# Changes to an antibody Fv against UPF0358 protein MW0995

Target, UPF0358 protein MW0995 from Staphylococcus aureus (residues unprefixed): MAKQATMKNAALKQLTKDADEILHLIKVQLDNLTLPSCPLYEEVLDTQMFGLQKEVDFAVKLGLVDREDGKQIMLRLEKELSKLHEAFTLV

Starting Fv (heavy chain H: and light chain L:, each numbered sequentially): VH: QVQLQQWGAGLLKPSETLSLTCAVYGGSSFEVVYSWIRQPPGKGLEWIGEIMMLGTTKYNPSLKSRVTMSVDTSKNQFSLKVSSVTAADTAVYFCARGNPLTGSMAVWGKGTTVTVSS VL: QSVLTQPPSASGTPGQRVSISCSGSSSNIGRSYVWWYQQLPGTAPKLLIFLNNKRPSGVPDRFSGSKSGTSASLAISGLRSEDEADYYCAAYDTSLKAWVFGTGTKVTVL

Predicted starting complex, target first:
């Protein structure tokens, strides 16, 4: 009946929530720029992005999330990282 | 230690499409910016554009109508295409990698000479 | 096509200090940090200075950078023969929406 649809909705909701937590980290850095900032922040953020990609890959392999929806979650985060890159370039 | 290897066709006729590829060895997969830069013979450097691993791009507006950059995440490669080439596109083309903290082209490939016949 | 102006050449004897100016505008150096690149003959450029005055690992401290207003400067103290190269400044230009490079300076060690 709706068991797989319920699991698909829960998986996408959880991945979106995990992505939103990473977006919060990016937004905090953008709002509190201190250049050049802590190299540890870059390593932690890269690790968080890698972890989310693994979660997305897992959900796609299980058929819980469409491949395109997983790609859009990750691309949204990359666009925010592009803004961080620009902020480190300009005074 | 990050290394870049680049290749592509070196001799083109006017109106053809320039196609170059750069392979990335080592380094982080996210929080990186990949760039293409060119240098005409005896002249200075011109930034063509940049791309992040998932495909977010920024192009030099003076070239944007003819430029497409792409990534192949399975091969850890990124590519440049420049359509409708003329003699003005003759240059050494470099790929480069940076990160948000350096904000620039920190590691460069060795360059590929592209000549467009007249 | 370069937007940032550098002297075409500079020279010195071993051990001297050489300075290279980079003149821009309010749309580039006035709003952007400045980068410097060293290009040895026949090679790709190498990042020498980032964010006005910071050195990547492996760049000796005899290389220093500064920025004031719409201009920047690279200084090479204790000049050595291996410093003979072309040097380029770079900045982001907010009007052109592109990275722009200086005209380049050939440093000669006499």

All structures and outcomes here are computational predictions, untested by experiment.

## H:F30Y + H:M52N + H:G103H

Following H:F30Y + H:M52N + H:G103H, predicted binding is greatly reduced. In the starting design, H:F30 lies against M49, F50 and Q53, H:M52 rests on E78, L81 and S82, and H:G103 grazes H85 and T89. The mutant cannot be placed reliably on the target. Added polarity at packing positions or crowding at the former glycine could be responsible, but these effects cannot be separated.

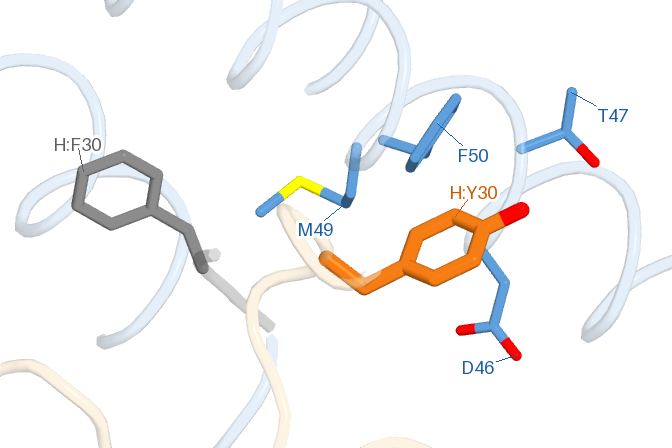
H:F30Y near target D46, T47, M49 and F50, with the old binder overlaid on the new pose (old side chain gray, new orange, target residues blue). Here and below, any dashes link polar atoms that lie close in one sampled model; only those that persist from model to model count as bonds in the text.

## L:R31M

With L:R31M, the Fv is expected to bind far less strongly. L:R31, in CDR-L1, forms a main-chain hydrogen bond with the target's terminal V91, whereas the mutant has no dependable binding mode. Methionine could make the same bond, so this contact does not explain the loss.

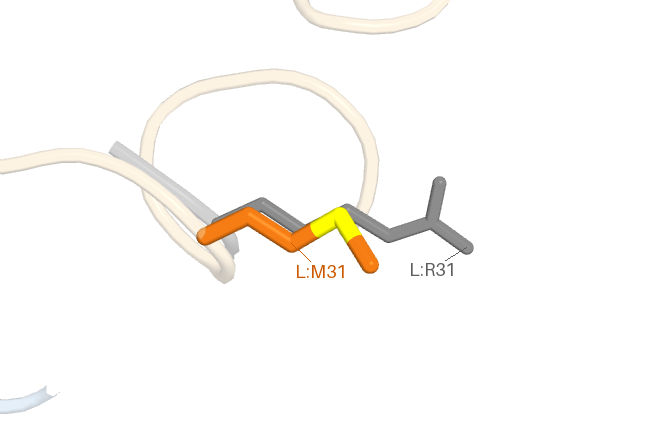
L:R31M, with the old binder overlaid on the new pose and no target residue near enough to draw.

## H:M52H

Given H:M52H, modelled binding drops sharply. The CDR-H2 methionine lies along a target helix at E78, L81 and S82, and with histidine the Fv finds no well-defined position. A rigid, polar ring probably fits this surface less well than a flexible, nonpolar chain.

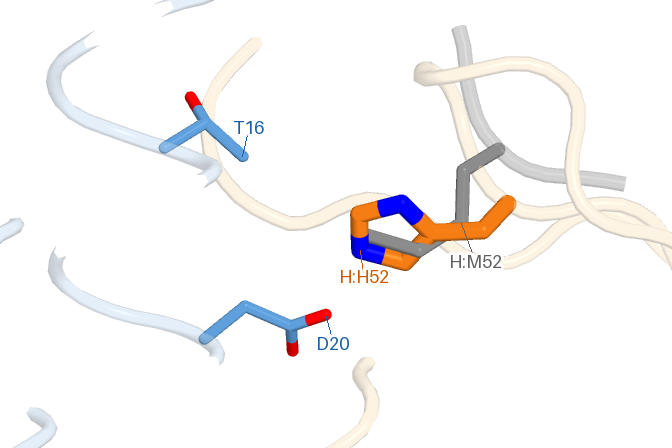
H:M52H near target T16 and D20, with the old binder overlaid on the new pose.

## H:E31K + L:Y33M

H:E31K + L:Y33M gives a binder predicted to be on par with the running best, still the starting design. H:E31 sits close to the like-charged E42, but the pose shifts and the lysine meets E78 instead. L:M33 keeps the tyrosine's main-chain bond to T89 while losing L90. H:F30 gives up D46, F50 and Q53, losses perhaps offset by its new contact with L77 and by new packing from H:S28 and H:S29. Neither change is kept.

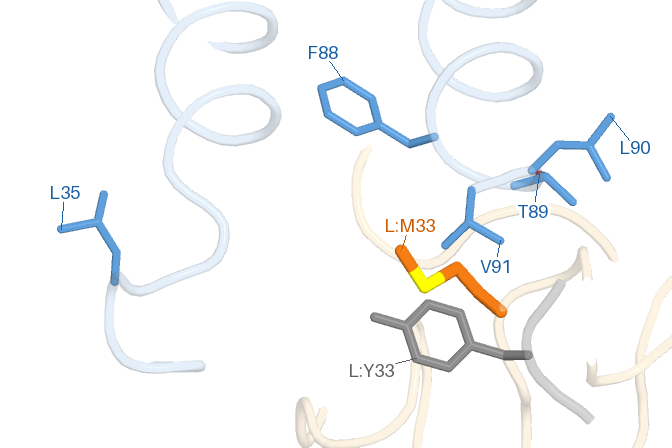
L:Y33M with target L35, F88, T89, L90 and V91.

## H:E31K + H:N99P + L:K54N

After H:E31K + H:N99P + L:K54N, computed binding is essentially unaltered. H:K31 lies against D46, M49 and L81 without forming a salt bridge. H:P99 settles against E42, which also gains hydrogen bonds from H:L101 and H:T102, and L:N54 bonds to S37. Meanwhile H:F30 loses D46 and M49, and L:Y92 loses L90. The gains and losses appear to cancel, and the starting design stays.

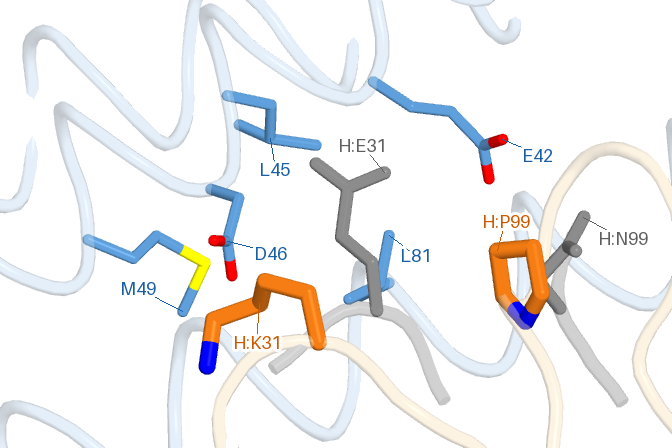
H:E31K + H:N99P with target E42, L45, D46, M49 and L81.

## H:S28R + H:M52H + L:Y33N

If the Fv carries H:S28R + H:M52H + L:Y33N, it is predicted to bind much less strongly. No reliable complex emerges. H:S28 has only a marginal contact with D46 to lose, but L:Y33N removes a ring that covers T89, L90 and V91. H:M52H is damaging alone and may be enough to account for the result.

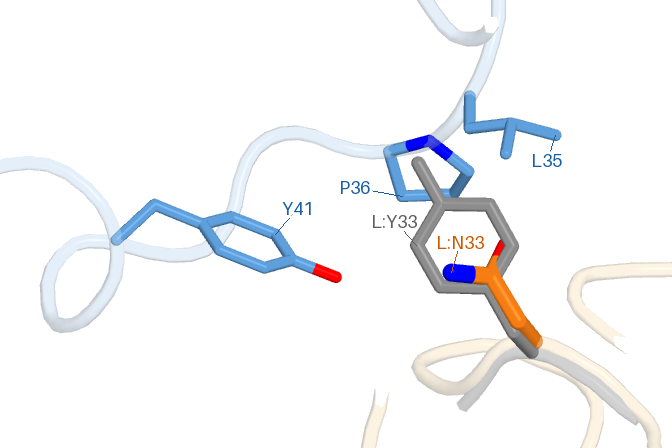
L:Y33N near target L35, P36 and Y41, with the old binder overlaid on the new pose.

## H:M52K + H:L101F + L:R31I

Predicted binding, given H:M52K + H:L101F + L:R31I, falls steeply. The mutant's placement is uncertain. It puts a charge where H:M52 meets L81, enlarges the CDR-H3 leucine that touches E42 and F88, and replaces L:R31. Because H:M52 and L:R31 are each sensitive to substitution, little can be inferred about the phenylalanine.

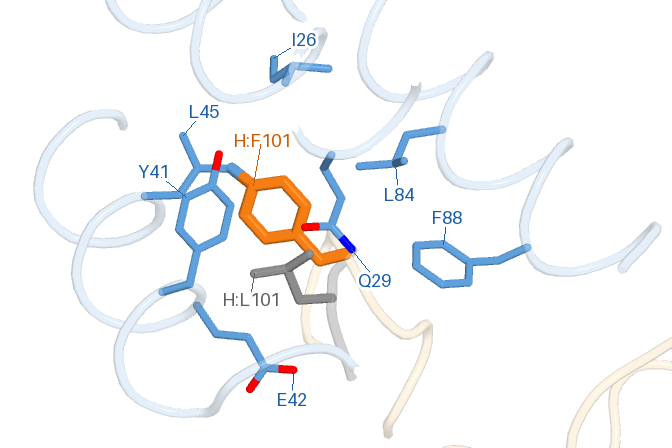
H:L101F near target Y41, E42, L45, L84 and F88, with the old binder overlaid on the new pose.

## H:P100L

H:P100L yields what is predicted to be a far better binder than the running best. Proline at this CDR-H3 position touches only H85, whereas leucine also reaches E42, L84 and F88. Elsewhere, L:S32 gains a hydrogen bond to the T89 backbone and H:L54 loses L75. The longer nonpolar side chain probably covers hydrophobic surface that proline leaves open, and it also frees the loop from proline's backbone constraint. This mutant becomes the running best.

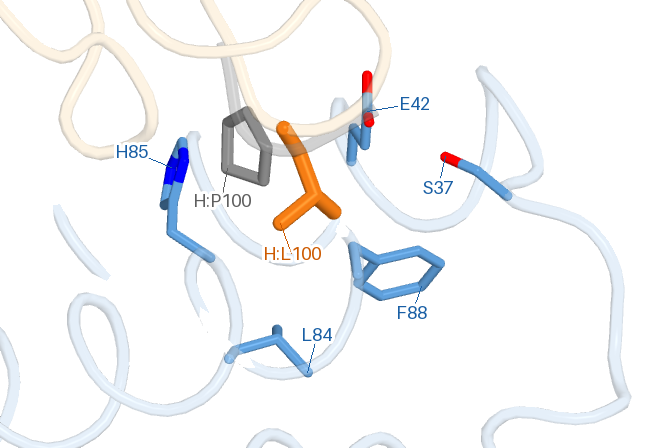
H:P100L with target S37, E42, L84, H85 and F88.

## H:T56Y + H:L100V + L:Y33I

Following H:T56Y + H:L100V + L:Y33I, modelled binding is much reduced. The Fv adopts a different pose. H:Y56 leaves E78 for L40, E43, V44 and T47, H:V100 moves to L25, L40, Y41 and V44, and L:I33 meets P36 and P39. These contacts seem a poor substitute for the original site, though no single change can be blamed.

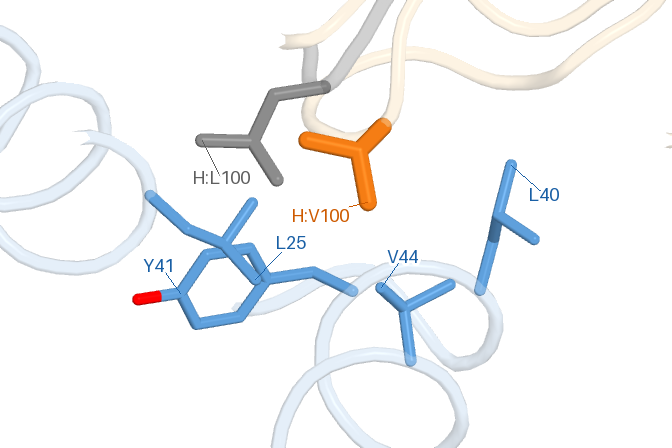
H:L100V near target L25, L40, Y41 and V44, with the old binder overlaid on the new pose.

## H:M52G

With H:M52G, the Fv is expected to bind far more weakly. Glycine removes the side chain that rests on E78, L81 and S82, and no convincing pose remains. Since both histidine and glycine fare badly, the position probably needs methionine's nonpolar packing, although glycine may also loosen the loop.

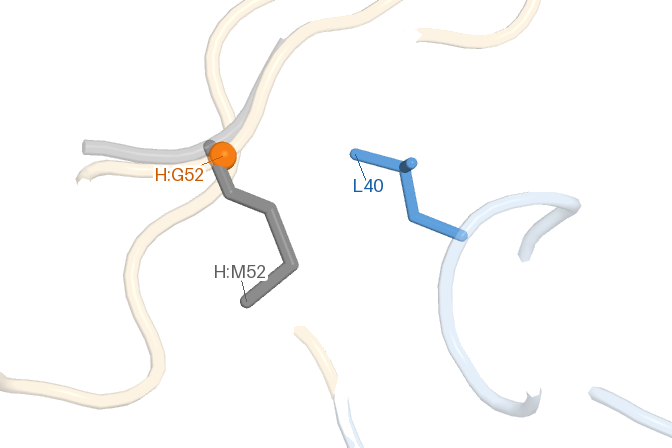
H:M52G near target L40, with the old binder overlaid on the new pose.

## H:E31K + L:L51F

Given H:E31K + L:L51F, computed binding stays about level. Lysine turns the like-charge pairing with E42 into a salt bridge, while L:F51, like the leucine before it, only brushes F88. H:E50, H:M53 and H:K58 gain contacts, and H:L100 loses L84. The better charge match brings no clear benefit, perhaps because pairing charges costs them hydration. The changes are not retained.

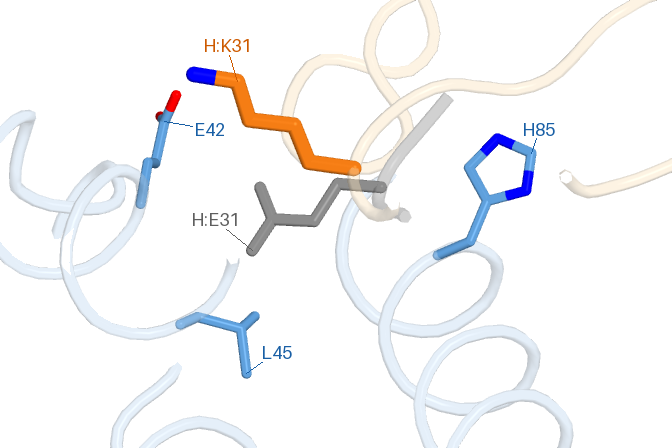
H:E31K with target E42, L45 and H85.

## H:T56S

H:T56S leaves the Fv roughly equal to the running best in predicted binding. Serine preserves threonine's backbone and side-chain hydrogen bonds to E78, along with its packing there, while a few contacts elsewhere rearrange. The methyl group therefore seems dispensable, but with no gain the threonine stays.

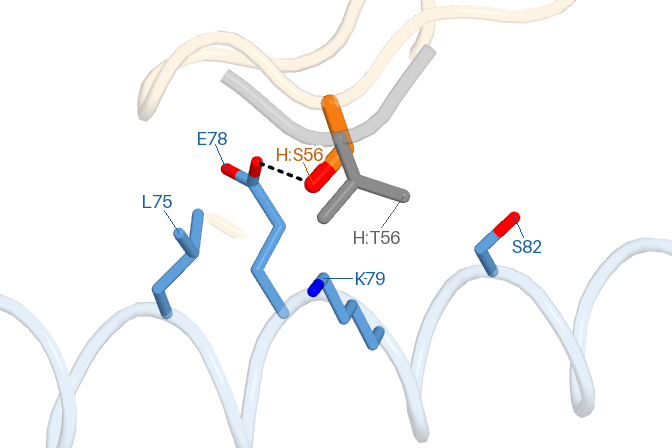
H:T56S with target L75, E78, K79 and S82.

## H:F30T + L:Y33R

After H:F30T + L:Y33R, predicted binding is severely reduced. H:F30 spans M49, F50 and M74 in the running best, whereas threonine reaches only F50 and loses the backbone bond to D46. L:R33 holds T89 and bonds to the F88 backbone but releases L90 and V91. The salt bridge from H:K58 to E86 also disappears. Lost aromatic packing at either or both positions is a plausible cause.

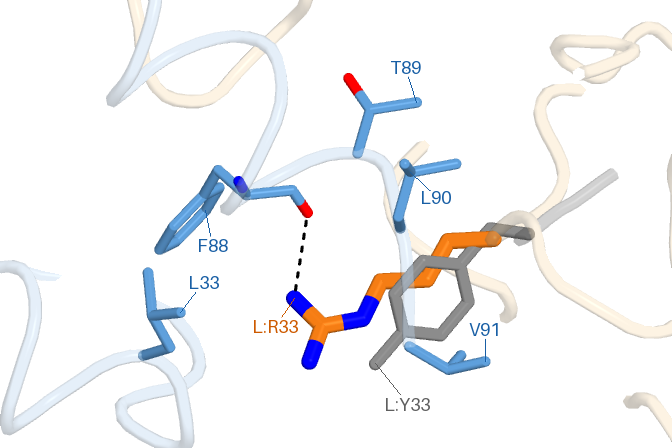
L:Y33R with target L33, F88, T89, L90 and V91.

## H:S29N + H:K58Q + H:L100Y

If changed by H:S29N + H:K58Q + H:L100Y, the Fv is predicted to bind much less strongly. Its position on the target becomes uncertain. H:S29 only skims D46 beforehand, but glutamine cannot reproduce the H:K58 salt bridge to E86, and tyrosine may be too large for the space H:L100 fills. Their separate effects are unknown.

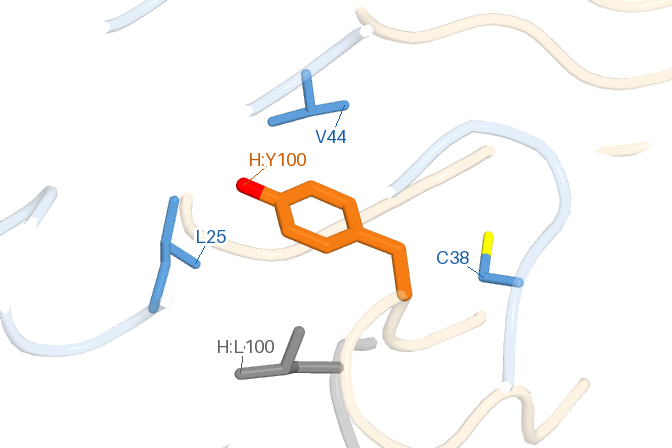
H:L100Y near target L25, C38 and V44, with the old binder overlaid on the new pose.

## L:Y92F

Modelled binding, given L:Y92F, holds roughly steady. Without its hydroxyl, this CDR-L3 ring trades contact with E86 for T89 and L90. The backbones of H:N99 and H:L101 gain bonds to H85 and E42, respectively, while L:S32 loses its bond to T89. Either aromatic residue seems acceptable, and tyrosine is retained.

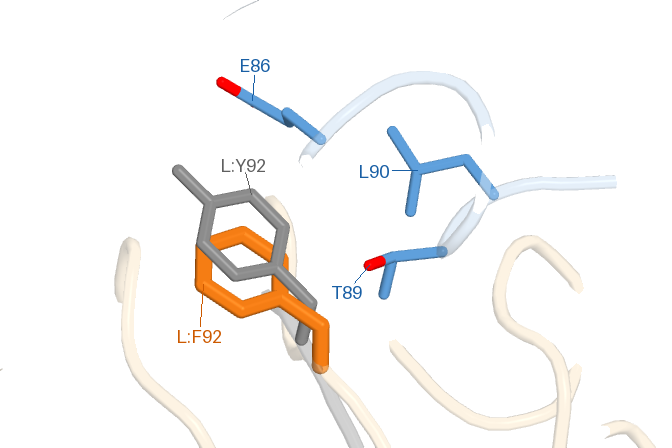
L:Y92F with target E86, T89 and L90.

## H:E31K + H:N99P + L:L51F

H:E31K + H:N99P + L:L51F produces a binder predicted to be better than the running best. H:K31 lies against E42 and D46 and forms a salt bridge with E43, suiting this acidic patch. H:P99 and L:F51 make only glancing contacts, the H:L101 backbone bonds to E42, and H:L100 loses L84.

The same mutant without H:N99P is neutral, so proline appears to help in this setting, possibly by shaping CDR-H3. Context seems to matter, since H:E31K + H:N99P + L:K54N brings no gain to the starting design. All three changes join H:P100L in the running best.

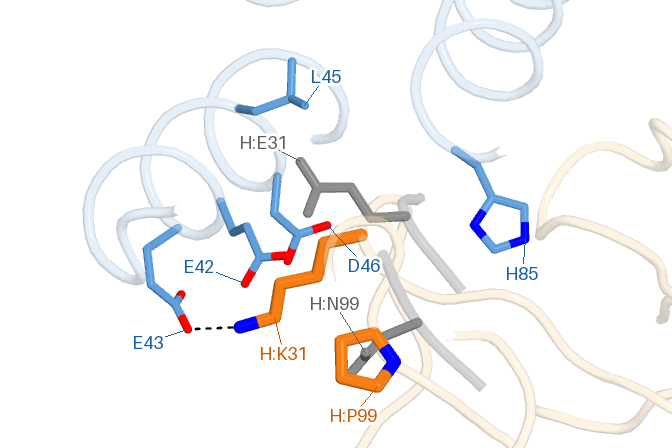
H:E31K + H:N99P with target E42, E43, L45, D46 and H85.

## H:S28F + L:T94V

Following H:S28F + L:T94V, predicted binding is enhanced. H:F28 just reaches F50, where serine has no persistent contact. L:V94 rests on L90 as threonine does, and L:Y92 gains a hydrogen bond to E86. Exchanging a hydroxyl for a methyl group plausibly suits the neighbouring leucine, but neither change is tested alone. Both are kept.

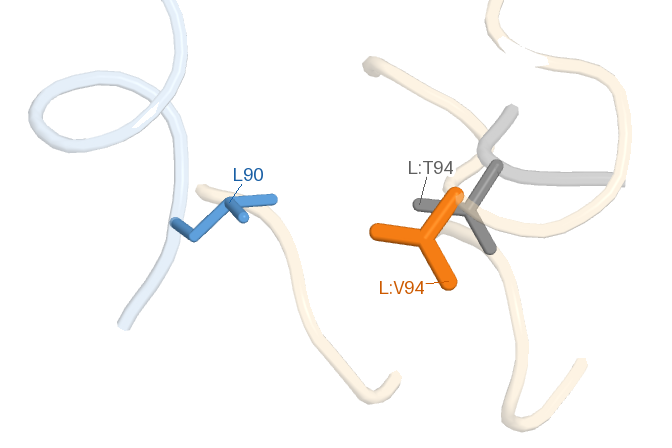
L:T94V with target L90.

## The resulting Fv

The overall best design carries H:S28F + H:E31K + H:N99P + H:P100L + L:L51F + L:T94V and is predicted to bind far better than the start.

Final Fv: VH: QVQLQQWGAGLLKPSETLSLTCAVYGGFSFKVVYSWIRQPPGKGLEWIGEIMMLGTTKYNPSLKSRVTMSVDTSKNQFSLKVSSVTAADTAVYFCARGPLLTGSMAVWGKGTTVTVSS VL: QSVLTQPPSASGTPGQRVSISCSGSSSNIGRSYVWWYQQLPGTAPKLLIFFNNKRPSGVPDRFSGSKSGTSASLAISGLRSEDEADYYCAAYDVSLKAWVFGTGTKVTVL

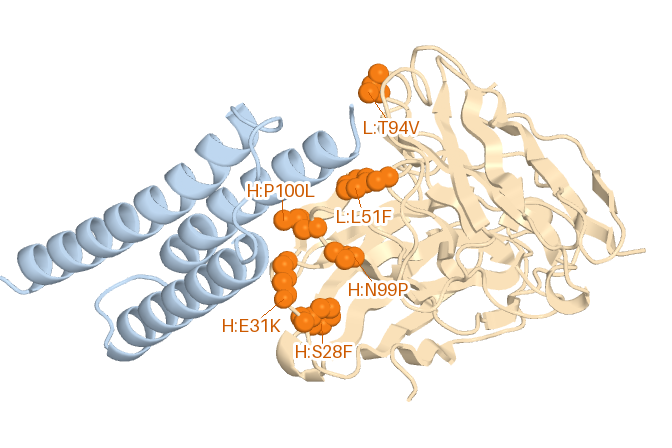
The final complex, with the target pale blue, the binder pale orange and side chains that differ from the start as orange spheres.

## What the predictions favor

The predictions favor nonpolar packing against the target's helices, most clearly from leucine at H:100. In the final model it touches L81 and H85, while H:L101 covers Y41, E42, L84 and F88. Flexible H:M52 lies on E78, L81 and S82, and aromatic H:F30 on M49, F50 and M74. The target's end, T89 to V91, is held by the rings of L:Y33, L:W35 and L:W99, by L:V94 and by main-chain bonds from CDR-L1.

The target's acidic residues are best met by hydrogen-bond donors and positive charges. E78 takes the backbone of H:M53 to H:T56 and a small hydroxyl side chain at H:56, and E86 pairs with H:K58. The patch of E42, E43 and D46 accepts H:K31, with a predicted gain only alongside H:P99, H:L100 and L:F51.

The predictions argue most directly against replacing H:M52 or L:R31. Evidence from combined changes also cautions against removing the rings of H:F30 and L:Y33 together, adding bulk at H:56, neutralizing H:K58, or exchanging H:L100 for valine or tyrosine.